Target, a DUF4287 domain-containing protein from Paenibacillus: MANTEEPRSYESRDIQVLSSIKPSEWTAIELKYHHKSMSELAPWLNEQGTYMHGQIIQEIERRGGLTL

Starting antibody Fv, numbered sequentially along each chain: VH: QVQLPESGPRLVKPSETLSLTCSVSGESITSRLKVYTWIRQHPGKGLEWIGNIIISISQAYSPSLKTRLTISIDTSKNQFYLRLNSATAADTAVYYCARFGQWYDDDTGEWKRKQVWGQGTTVTVSS VL: DIVMTQSPLSLPVTPGEPASISCRSSQSLLDSDGYNYLDWYLQKPGQSPQLLIYLASNRASGVPDRFSGSGSGTYFTLKISRVEAEDVGVYYCMQLVQKPVTFGQGTKVEIK

Backbone model:
């Protein structure tokens, strides 16, 4: 019986791809990973980057938060 | 091992464009969120932030350089660039490229602060 | 712009003795998340800068525990409990709470 391994956190799609897709289409792993990354990078973001981070946060909240 | 060597002309004439390349090896520019940064150090002085890019997300430039400055990326070459138009003697400096970031280390289960700096390249703006 | 002012600008030291460098900012570096966005860097002679302390008090990976950072708001201190010969170089503080990102003018530490 063949089993398919579930995706791991480091198997997130490239950020260049994700940035062209609405956060509603991101996986939970992608949302968690990039929310943490953007939180750590917040001081380096411009206004557009801060807005994108806000969209990620809103999608996490829409899903009732992330549990892993 | 990640390395960020800087390259470009060491001598630039006034009014010409100062152009530098940061070649990224040991990591993909597109794989994770990272801050690719240009910082310079004037002779006998301290460090000055020039600007940064987070690919597909954000660009930020020093206000004092903004009108002359472009930071860009070529993902196919895994390189990022500094272009500073209308160079003057005040642009004479050692130029560093650096990558800042923090990402989750699956092996240790911890978030790690990591920075990589190039070795620096001296650019002289002189007639 | 947030002005970062270091003191002293030159610090001759004797190996084995403690050293202290201060950094003062023209505005608070304490963000609403409760962290102070103040980093310390060392640039050894002929080398690129290296991170020592981030978020005011956290040692970067591989940094000896003789280095410590403290402070909050507008006043920060880097301490070396027992200076070693390899600690010579220029120390910079850097604020990362707003753009433009700004550095202190540097403190040159050298053996007297």
């Amino acid at each position: 019986m063949a089993n398919t391994e579930e995706p791991r956190s480091y198997e997130s799609r490239d950020i260049q791809v994700l940035s062209s897709i609405k956060p509603s289409e991101w996986t939970a792993i992608e949302l968690k990973y990039h929310h943490k990354s953007m939180s750590e990078l917040a001081p380096w973001l411009n206004e557009q980057g801060t807005y994108m981070h806000g969209q990620i946060i809103q999608e996490i909240e829409r899903r009732g938060g992330l549990t892993l | 091992q990640v390395q960020l060597p800087e390259s470009g002309p060491r001598l630039v004439k006034p009014s010409e464009t100062l152009s530098l390349t940061c070649s990224v090896s040991g990591e993909s520019i597109t794989s994770r969120l990272k801050v690719y940064t240009w910082i310079r150090q004037h002779p006998g002085k301290g460090l000055e932030w020039i600007g940064n890019i987070i690919i597909s997300i954000s660009q930020a430039y020093s206000p004092s350089l903004k009108t002359r400055l472009t930071i860009s990326i070529d993902t196919s070459k895994n390189q990022f660039y500094l272009r500073l138009n209308s160079a003057t003697a005040a642009d004479t400096a050692v130029y560093y490229c650096a990558r800042f970031g923090q990402w989750y280390d699956d092996d240790t289960g911890e978030w790690k602060r990591k920075q990589v700096w190039g070795q620096g390249t001296t650019v002289t703006v002189s007639s | 712009d947030i002005v970062m002012t270091q003191s002293p600008l030159s610090l001759p030291v004797t190996p084995g003795e403690p050293a202290s460098i201060s950094c003062r900012s023209s505005q608070s570096l304490l963000d609403s998340d409760g962290y102070n966005y103040l980093d310390w860097y060392l640039q050894k002679p002929g080398q690129s800068p290296q991170l020592l302390i981030y978020l005011a008090s956290n040692r970067a990976s591989g940094v000896p525990d003789r280095f410590s950072g403290s402070g909050s708001g507008t006043y920060f201190t880097l301490k070396i409990s027992r200076v070693e010969a390899e600690d010579v170089g220029v120390y910079y503080c850097m604020q990362l709470v707003q753009k433009p990102v700004t550095f202190g003018q540097g403190t040159k530490v050298e053996i007297k």

All structures and effects on binding described here were computed, and should be read as plausible estimates rather than measurements.

## Variant 1

The changes were R to N at VH position 32, I to L at VH 54 and V to Y at VL 101. Judged against the starting design, the first reference, the variant's predicted hold on the target was looser. VH R32 had hydrogen-bonded to target Y33, VH I54 had rested on target L41, and VL V101 on target W44. No reliable binding geometry emerged, leaving the cause open.

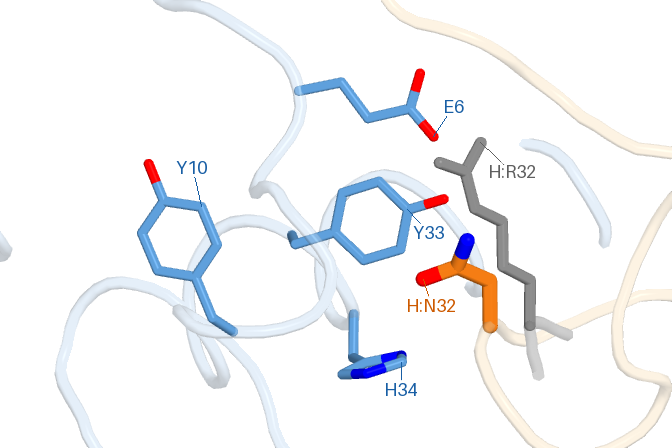
R to N at VH 32 near target E6, Y10, Y33 and H34, with the old side chain gray, the new one orange and target residues blue. Throughout, dashed lines are the polar contacts of just the one model drawn; the text goes by what most predictions agree on, which may be fewer bonds.

## Variant 2

Engineered into the reference, R to K at VH 32, T to N at VH 37, S to T at VH 58 and L to I at VL 96 loosened predicted binding. Although mostly conservative, the changes involved the hydrogen bonds from VH R32 to target Y33 and from VH S58 to target N46. VH T37 had no stable contact. The complex was too uncertain to single out a change.

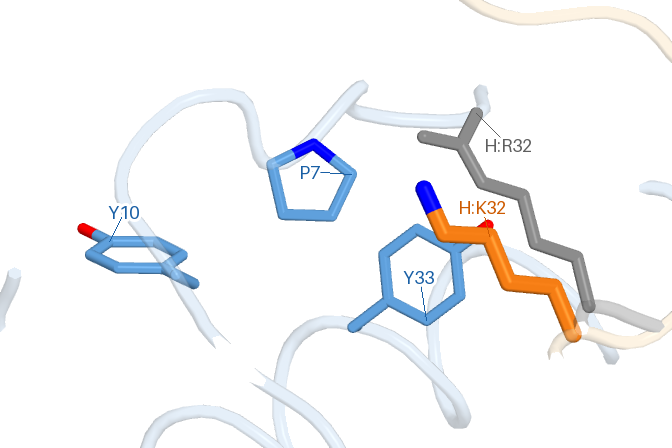
R to K at VH 32, with target P7, Y10 and Y33.

## Variant 3

With L to I at VL 96 alone, the variant was expected to bind far more strongly, and it became the reference. Both isomers lay against target P43 and W44, but the antibody shifted. VH I55 and S56 reached target Q16 and I15, while VH N52 lost its hydrogen bond to the target W44 backbone. Isoleucine branches closer to the main chain, which may have favored this seating. Variant 2 had evidently masked the benefit.

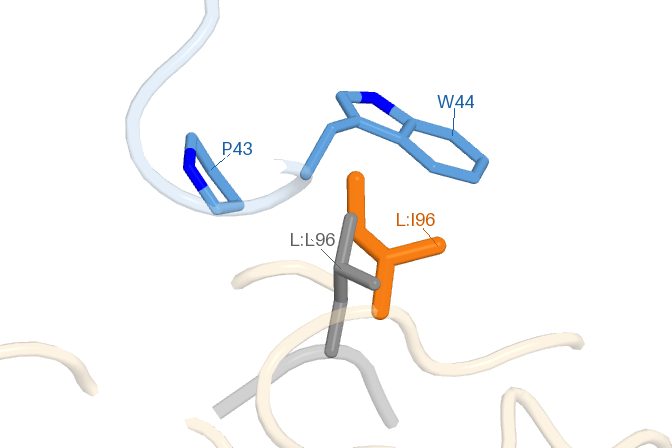
L to I at VL 96, with target P43 and W44.

## Variant 4

The variant carrying V to Y at VH 35, N to W at VH 52 and W to Y at VH 111 was predicted to bind much worse and could not be placed reliably. VH V35 and N52 had both touched target W44, and VH W111 had met target E40. Two new aromatic rings beside the target tryptophan may have crowded it.

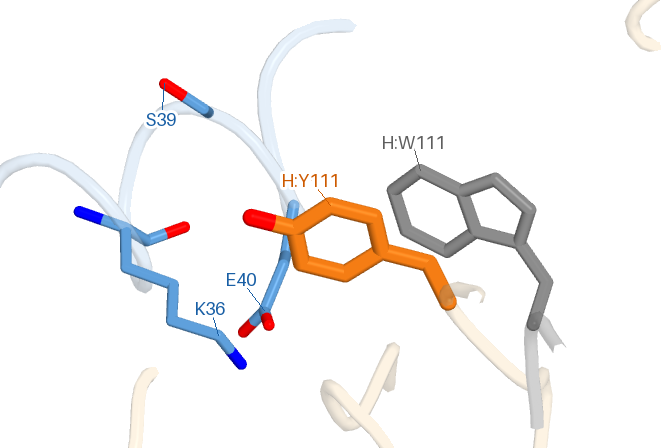
W to Y at VH 111, overlaid on the reference pose, with target K36, S39 and E40.

## Variant 5

The next change was Y to R at VH 104. Predicted affinity improved, and the change was kept. Either residue hydrogen-bonded to target K36 and E40 through its own backbone, so direct contacts did not explain the gain. Elsewhere, VH S31 gained a backbone hydrogen bond to target S9, and VH R32 settled against target P7. Added positive charge may have suited a site containing target E5, E6 and E40.

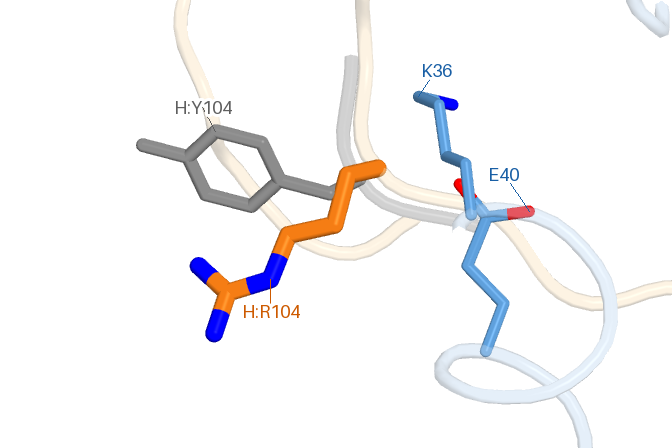
Y to R at VH 104, with target K36 and E40.

## Variant 6

Against the reference, I to V at VH 57 roughly tied on predicted affinity and was not adopted. The shorter valine lost target M52 but kept target I15 and M38, along with a main-chain hydrogen bond to target G49. Contact with the second methionine therefore seemed dispensable.

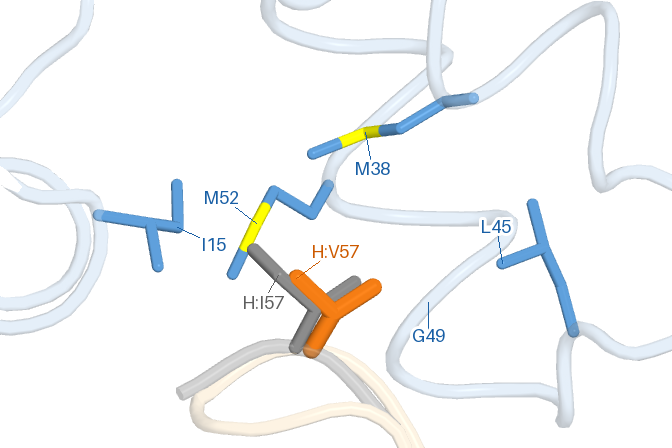
I to V at VH 57, with target I15, M38, L45, G49 and M52.

## Variant 7

With L to Y at VH 33, I to T at VH 55 and F to W at VH 100, the modelled hold was much looser. The original residues had contacted target I15 and S37, Q16, and W44, respectively. Larger rings at VH 33 and 100 may have fitted poorly, but no dependable complex was available to check this.

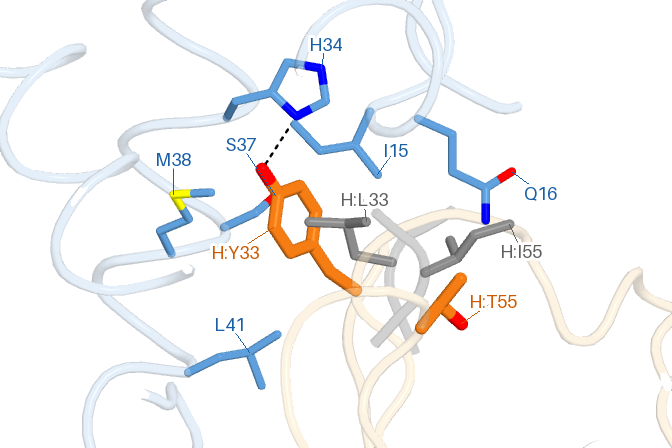
L to Y at VH 33 and I to T at VH 55, with target I15, Q16, H34, S37, M38 and L41.

## Variant 8

Introducing W to Y at VH 103, S to N at VL 61 and I to W at VL 96 greatly loosened predicted binding. VH W103 had covered target E5, E6 and P7, whereas tyrosine met target E40 instead, and the salt bridge from VH R99 to target E6 disappeared. VL W96 still touched target P43 and W44, and VL 61 gave up only a marginal contact. Release of the target's N-terminal loop was a plausible cause, though no change was isolated.

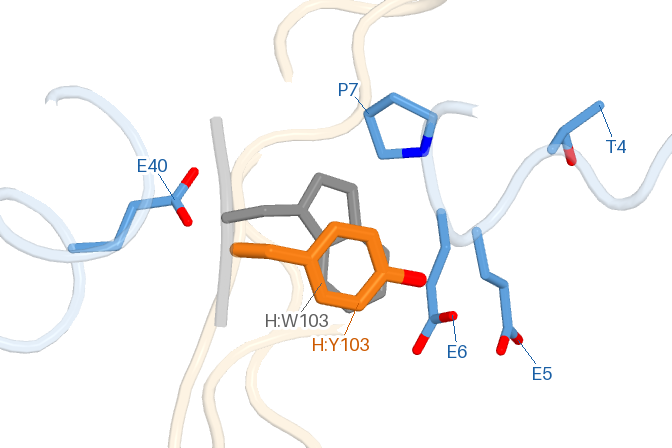
W to Y at VH 103, with target T4, E5, E6, P7 and E40.

## Variant 9

The combination of S to T at VH 31, I to H at VH 57 and R to D at VH 99 was expected to bind far more weakly, and its placement was uncertain. Aspartate put a negative charge where arginine had paired with target E6, and histidine brought polarity to a hydrophobic contact with target I15, M38 and M52. Either could have contributed.

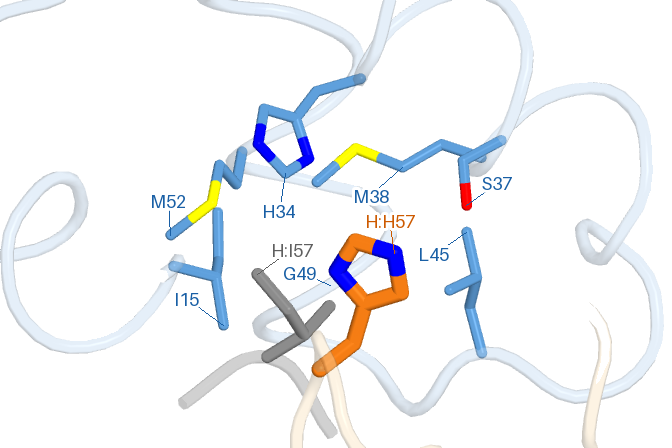
I to H at VH 57, with target I15, H34, S37, M38, L45, G49 and M52.

## Variant 10

The variant with R to E at VH 32, I to F at VH 57 and V to R at VL 101 bound much worse in the prediction, with no trustworthy pose. VH R32 had formed a salt bridge with target E40, which glutamate would presumably repel. The other changes added bulk beside target M38 and charge near target W44.

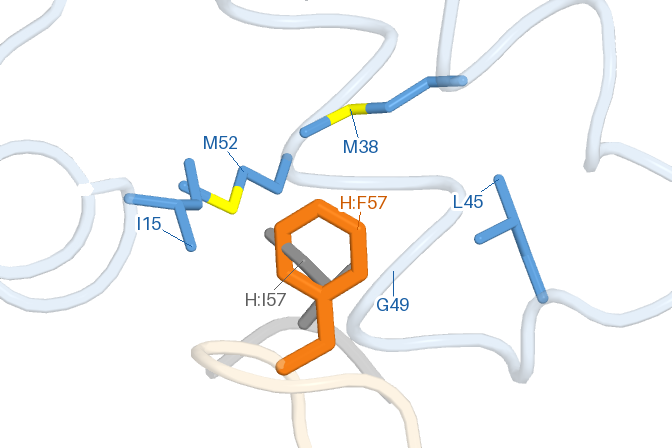
I to F at VH 57, overlaid on the reference pose, with target I15, M38, L45, G49 and M52.

## Variant 11

The changes were S to E at VH 31, I to Y at VH 55 and Y to K at VL 37. Predicted affinity improved, and all three were carried forward. VH I55 had merely leaned on target Q16, whereas tyrosine hydrogen-bonded to target D14 and Q16 and lay against D14 and I15. The other two positions kept only faint contact with target S9 and P43. A ring bearing a hydroxyl plausibly suited this partly polar patch, although it was not tested alone.

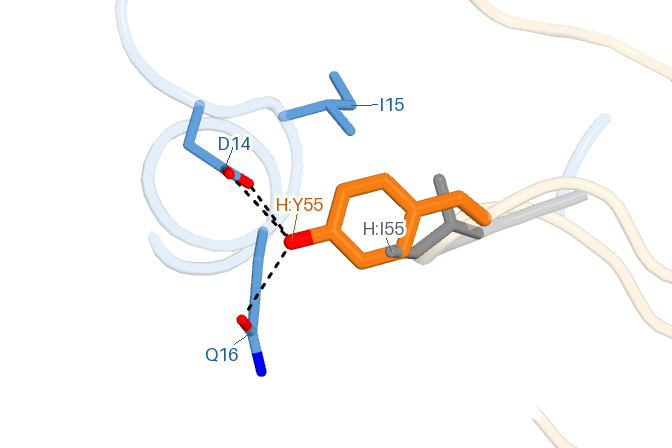
I to Y at VH 55, with target D14, I15 and Q16.

## Variant 12

Against the reference, four VH changes (R to K at 32, Y to N at 55, R to S at 99 and F to L at 100) lost heavily on predicted affinity. The antibody moved, and the salt bridges from both arginines to target E6 were gone. VH N55 touched target I15 without the tyrosine's hydrogen bonds, while VH L100 still reached target W44. The combined loss of polar anchors probably mattered.

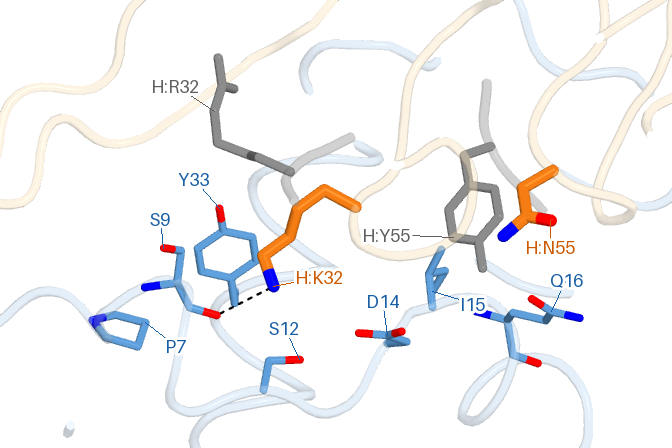
R to K at VH 32 and Y to N at VH 55, with target P7, S9, S12, D14, I15, Q16 and Y33.

## Variant 13

After R to T at VH 104, the predicted hold was far looser. Backbone hydrogen bonds to target K36 and E40 gave way to contact with target R8, and in the shifted complex VH R32 lost target E6 and P7. Tyrosine and arginine had both supported those backbone bonds, so a short, branched side chain may have altered the loop's shape.

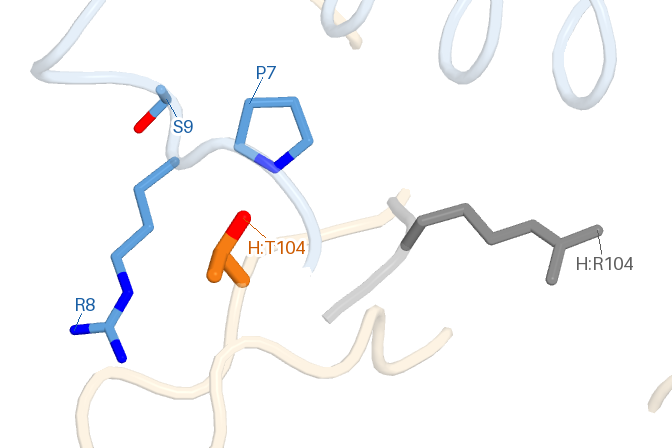
R to T at VH 104, with the reference overlaid on the new pose and target P7, R8 and S9 shown.

## Variant 14

Engineered together, I to V at VH 57, F to V at VH 100, D to E at VH 106 and K to L at VL 99 tightened predicted binding, giving a new reference. VH V57 retained only target M38, and VH V100 stayed on target W44, which VH Q102 now also contacted. VH 106 lost its salt bridge to target K36. VL 99 exchanged hydrogen bonds to the target P43 and L45 backbone for light contact along P43 to N46. These contacts did not readily explain the gain, and the VH 57 change had been neutral in variant 6.

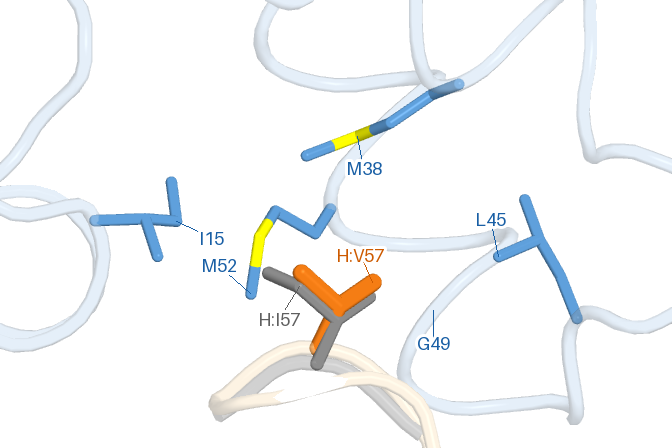
I to V at VH 57, with target I15, M38, L45, G49 and M52.

## Variant 15

With S to Y at VH 58, the variant was expected to bind far more weakly. Serine had touched target L45 and hydrogen-bonded to both the backbone and side chain of target N46. Tyrosine lay across target N46, Q48 and G49 without those bonds, and VH R32 lost its salt bridge to target E6. The ring presumably held the hydroxyl too far out to replace serine's.

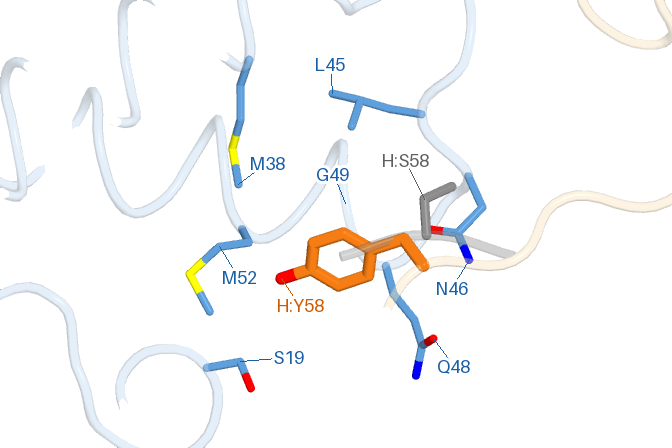
S to Y at VH 58, with target S19, M38, L45, N46, Q48, G49 and M52.

## Variant 16

The variant with L to V at VL 99 was predicted to bind much worse. Leucine had brushed target P43 through N46, while valine grazed only P43. The antibody shifted, and VH R32 again parted from target E6. Such light contacts hardly explained so large a loss, but the reach of leucine or the earlier lysine may have helped orient the antibody.

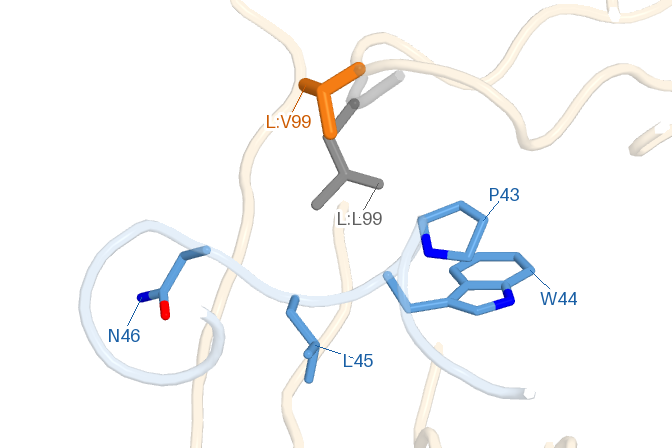
L to V at VL 99, with target P43, W44, L45 and N46.

## Variant 17

Four VH changes were combined: L to K at 33, Y to H at 55, Q to N at 59 and Q to V at 102. Predicted affinity worsened sharply, and no credible complex was obtained. Lysine brought charge where leucine had met target S37 and M38, valine lacked the side chain that could hydrogen-bond to the target E40 backbone, and histidine replaced the tyrosine bonded to target D14 and Q16. Their separate effects remained unresolved.

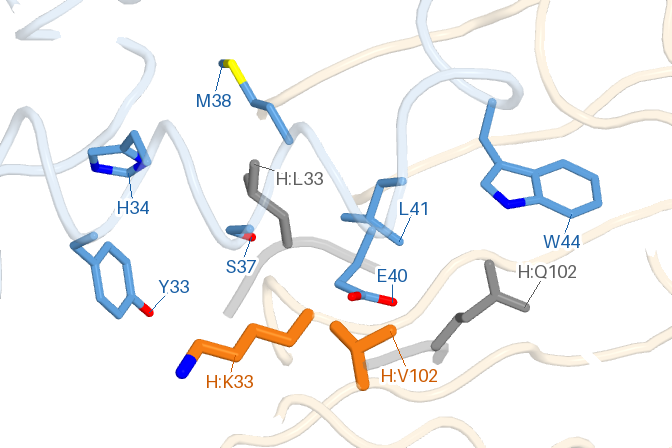
L to K at VH 33 and Q to V at VH 102, with target Y33, H34, S37, M38, E40, L41 and W44.

## Resulting design and target preferences

Variant 14 was the best design overall, with a confidently modelled interface and far stronger predicted binding than the start. It retained the changes from variants 3, 5, 11 and 14.

Final sequence: VH: QVQLPESGPRLVKPSETLSLTCSVSGESITERLKVYTWIRQHPGKGLEWIGNIIYSVSQAYSPSLKTRLTISIDTSKNQFYLRLNSATAADTAVYYCARVGQWRDEDTGEWKRKQVWGQGTTVTVSS VL: DIVMTQSPLSLPVTPGEPASISCRSSQSLLDSDGYNKLDWYLQKPGQSPQLLIYLASNRASGVPDRFSGSGSGTYFTLKISRVEAEDVGVYYCMQIVQLPVTFGQGTKVEIK

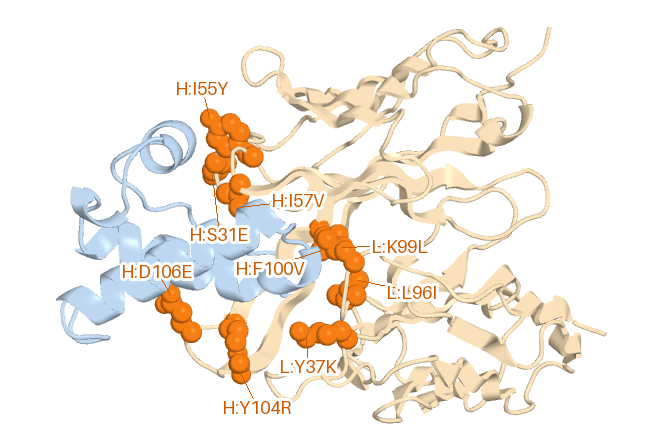
The final complex, with the target pale blue, the binder pale orange and side chains differing from the start as orange spheres.

The predictions favored mostly compact side chains around target W44, including VH V35, N52, I54 and V100 and especially VL I96, with leucine rather than valine at VL 99. Target N46 was best served by the small hydroxyl-bearing VH S58, beside the backbone of VH Q59. Tyrosine at VH 55 suited target D14 to Q16, and aliphatic residues at VH 33 and 57 suited target M38. The acidic N-terminal loop was held by VH R32, R99 and W103, while arginine was preferred at VH 104, whose backbone met target E40.

The single changes argued against a bulky ring at VH 58 and short, branched residues at VH 104 or VL 99. Less certainly, because they were tested only in combination, the predictions also disfavored larger aromatics around target W44 and M38 and replacement of the arginines facing target E6.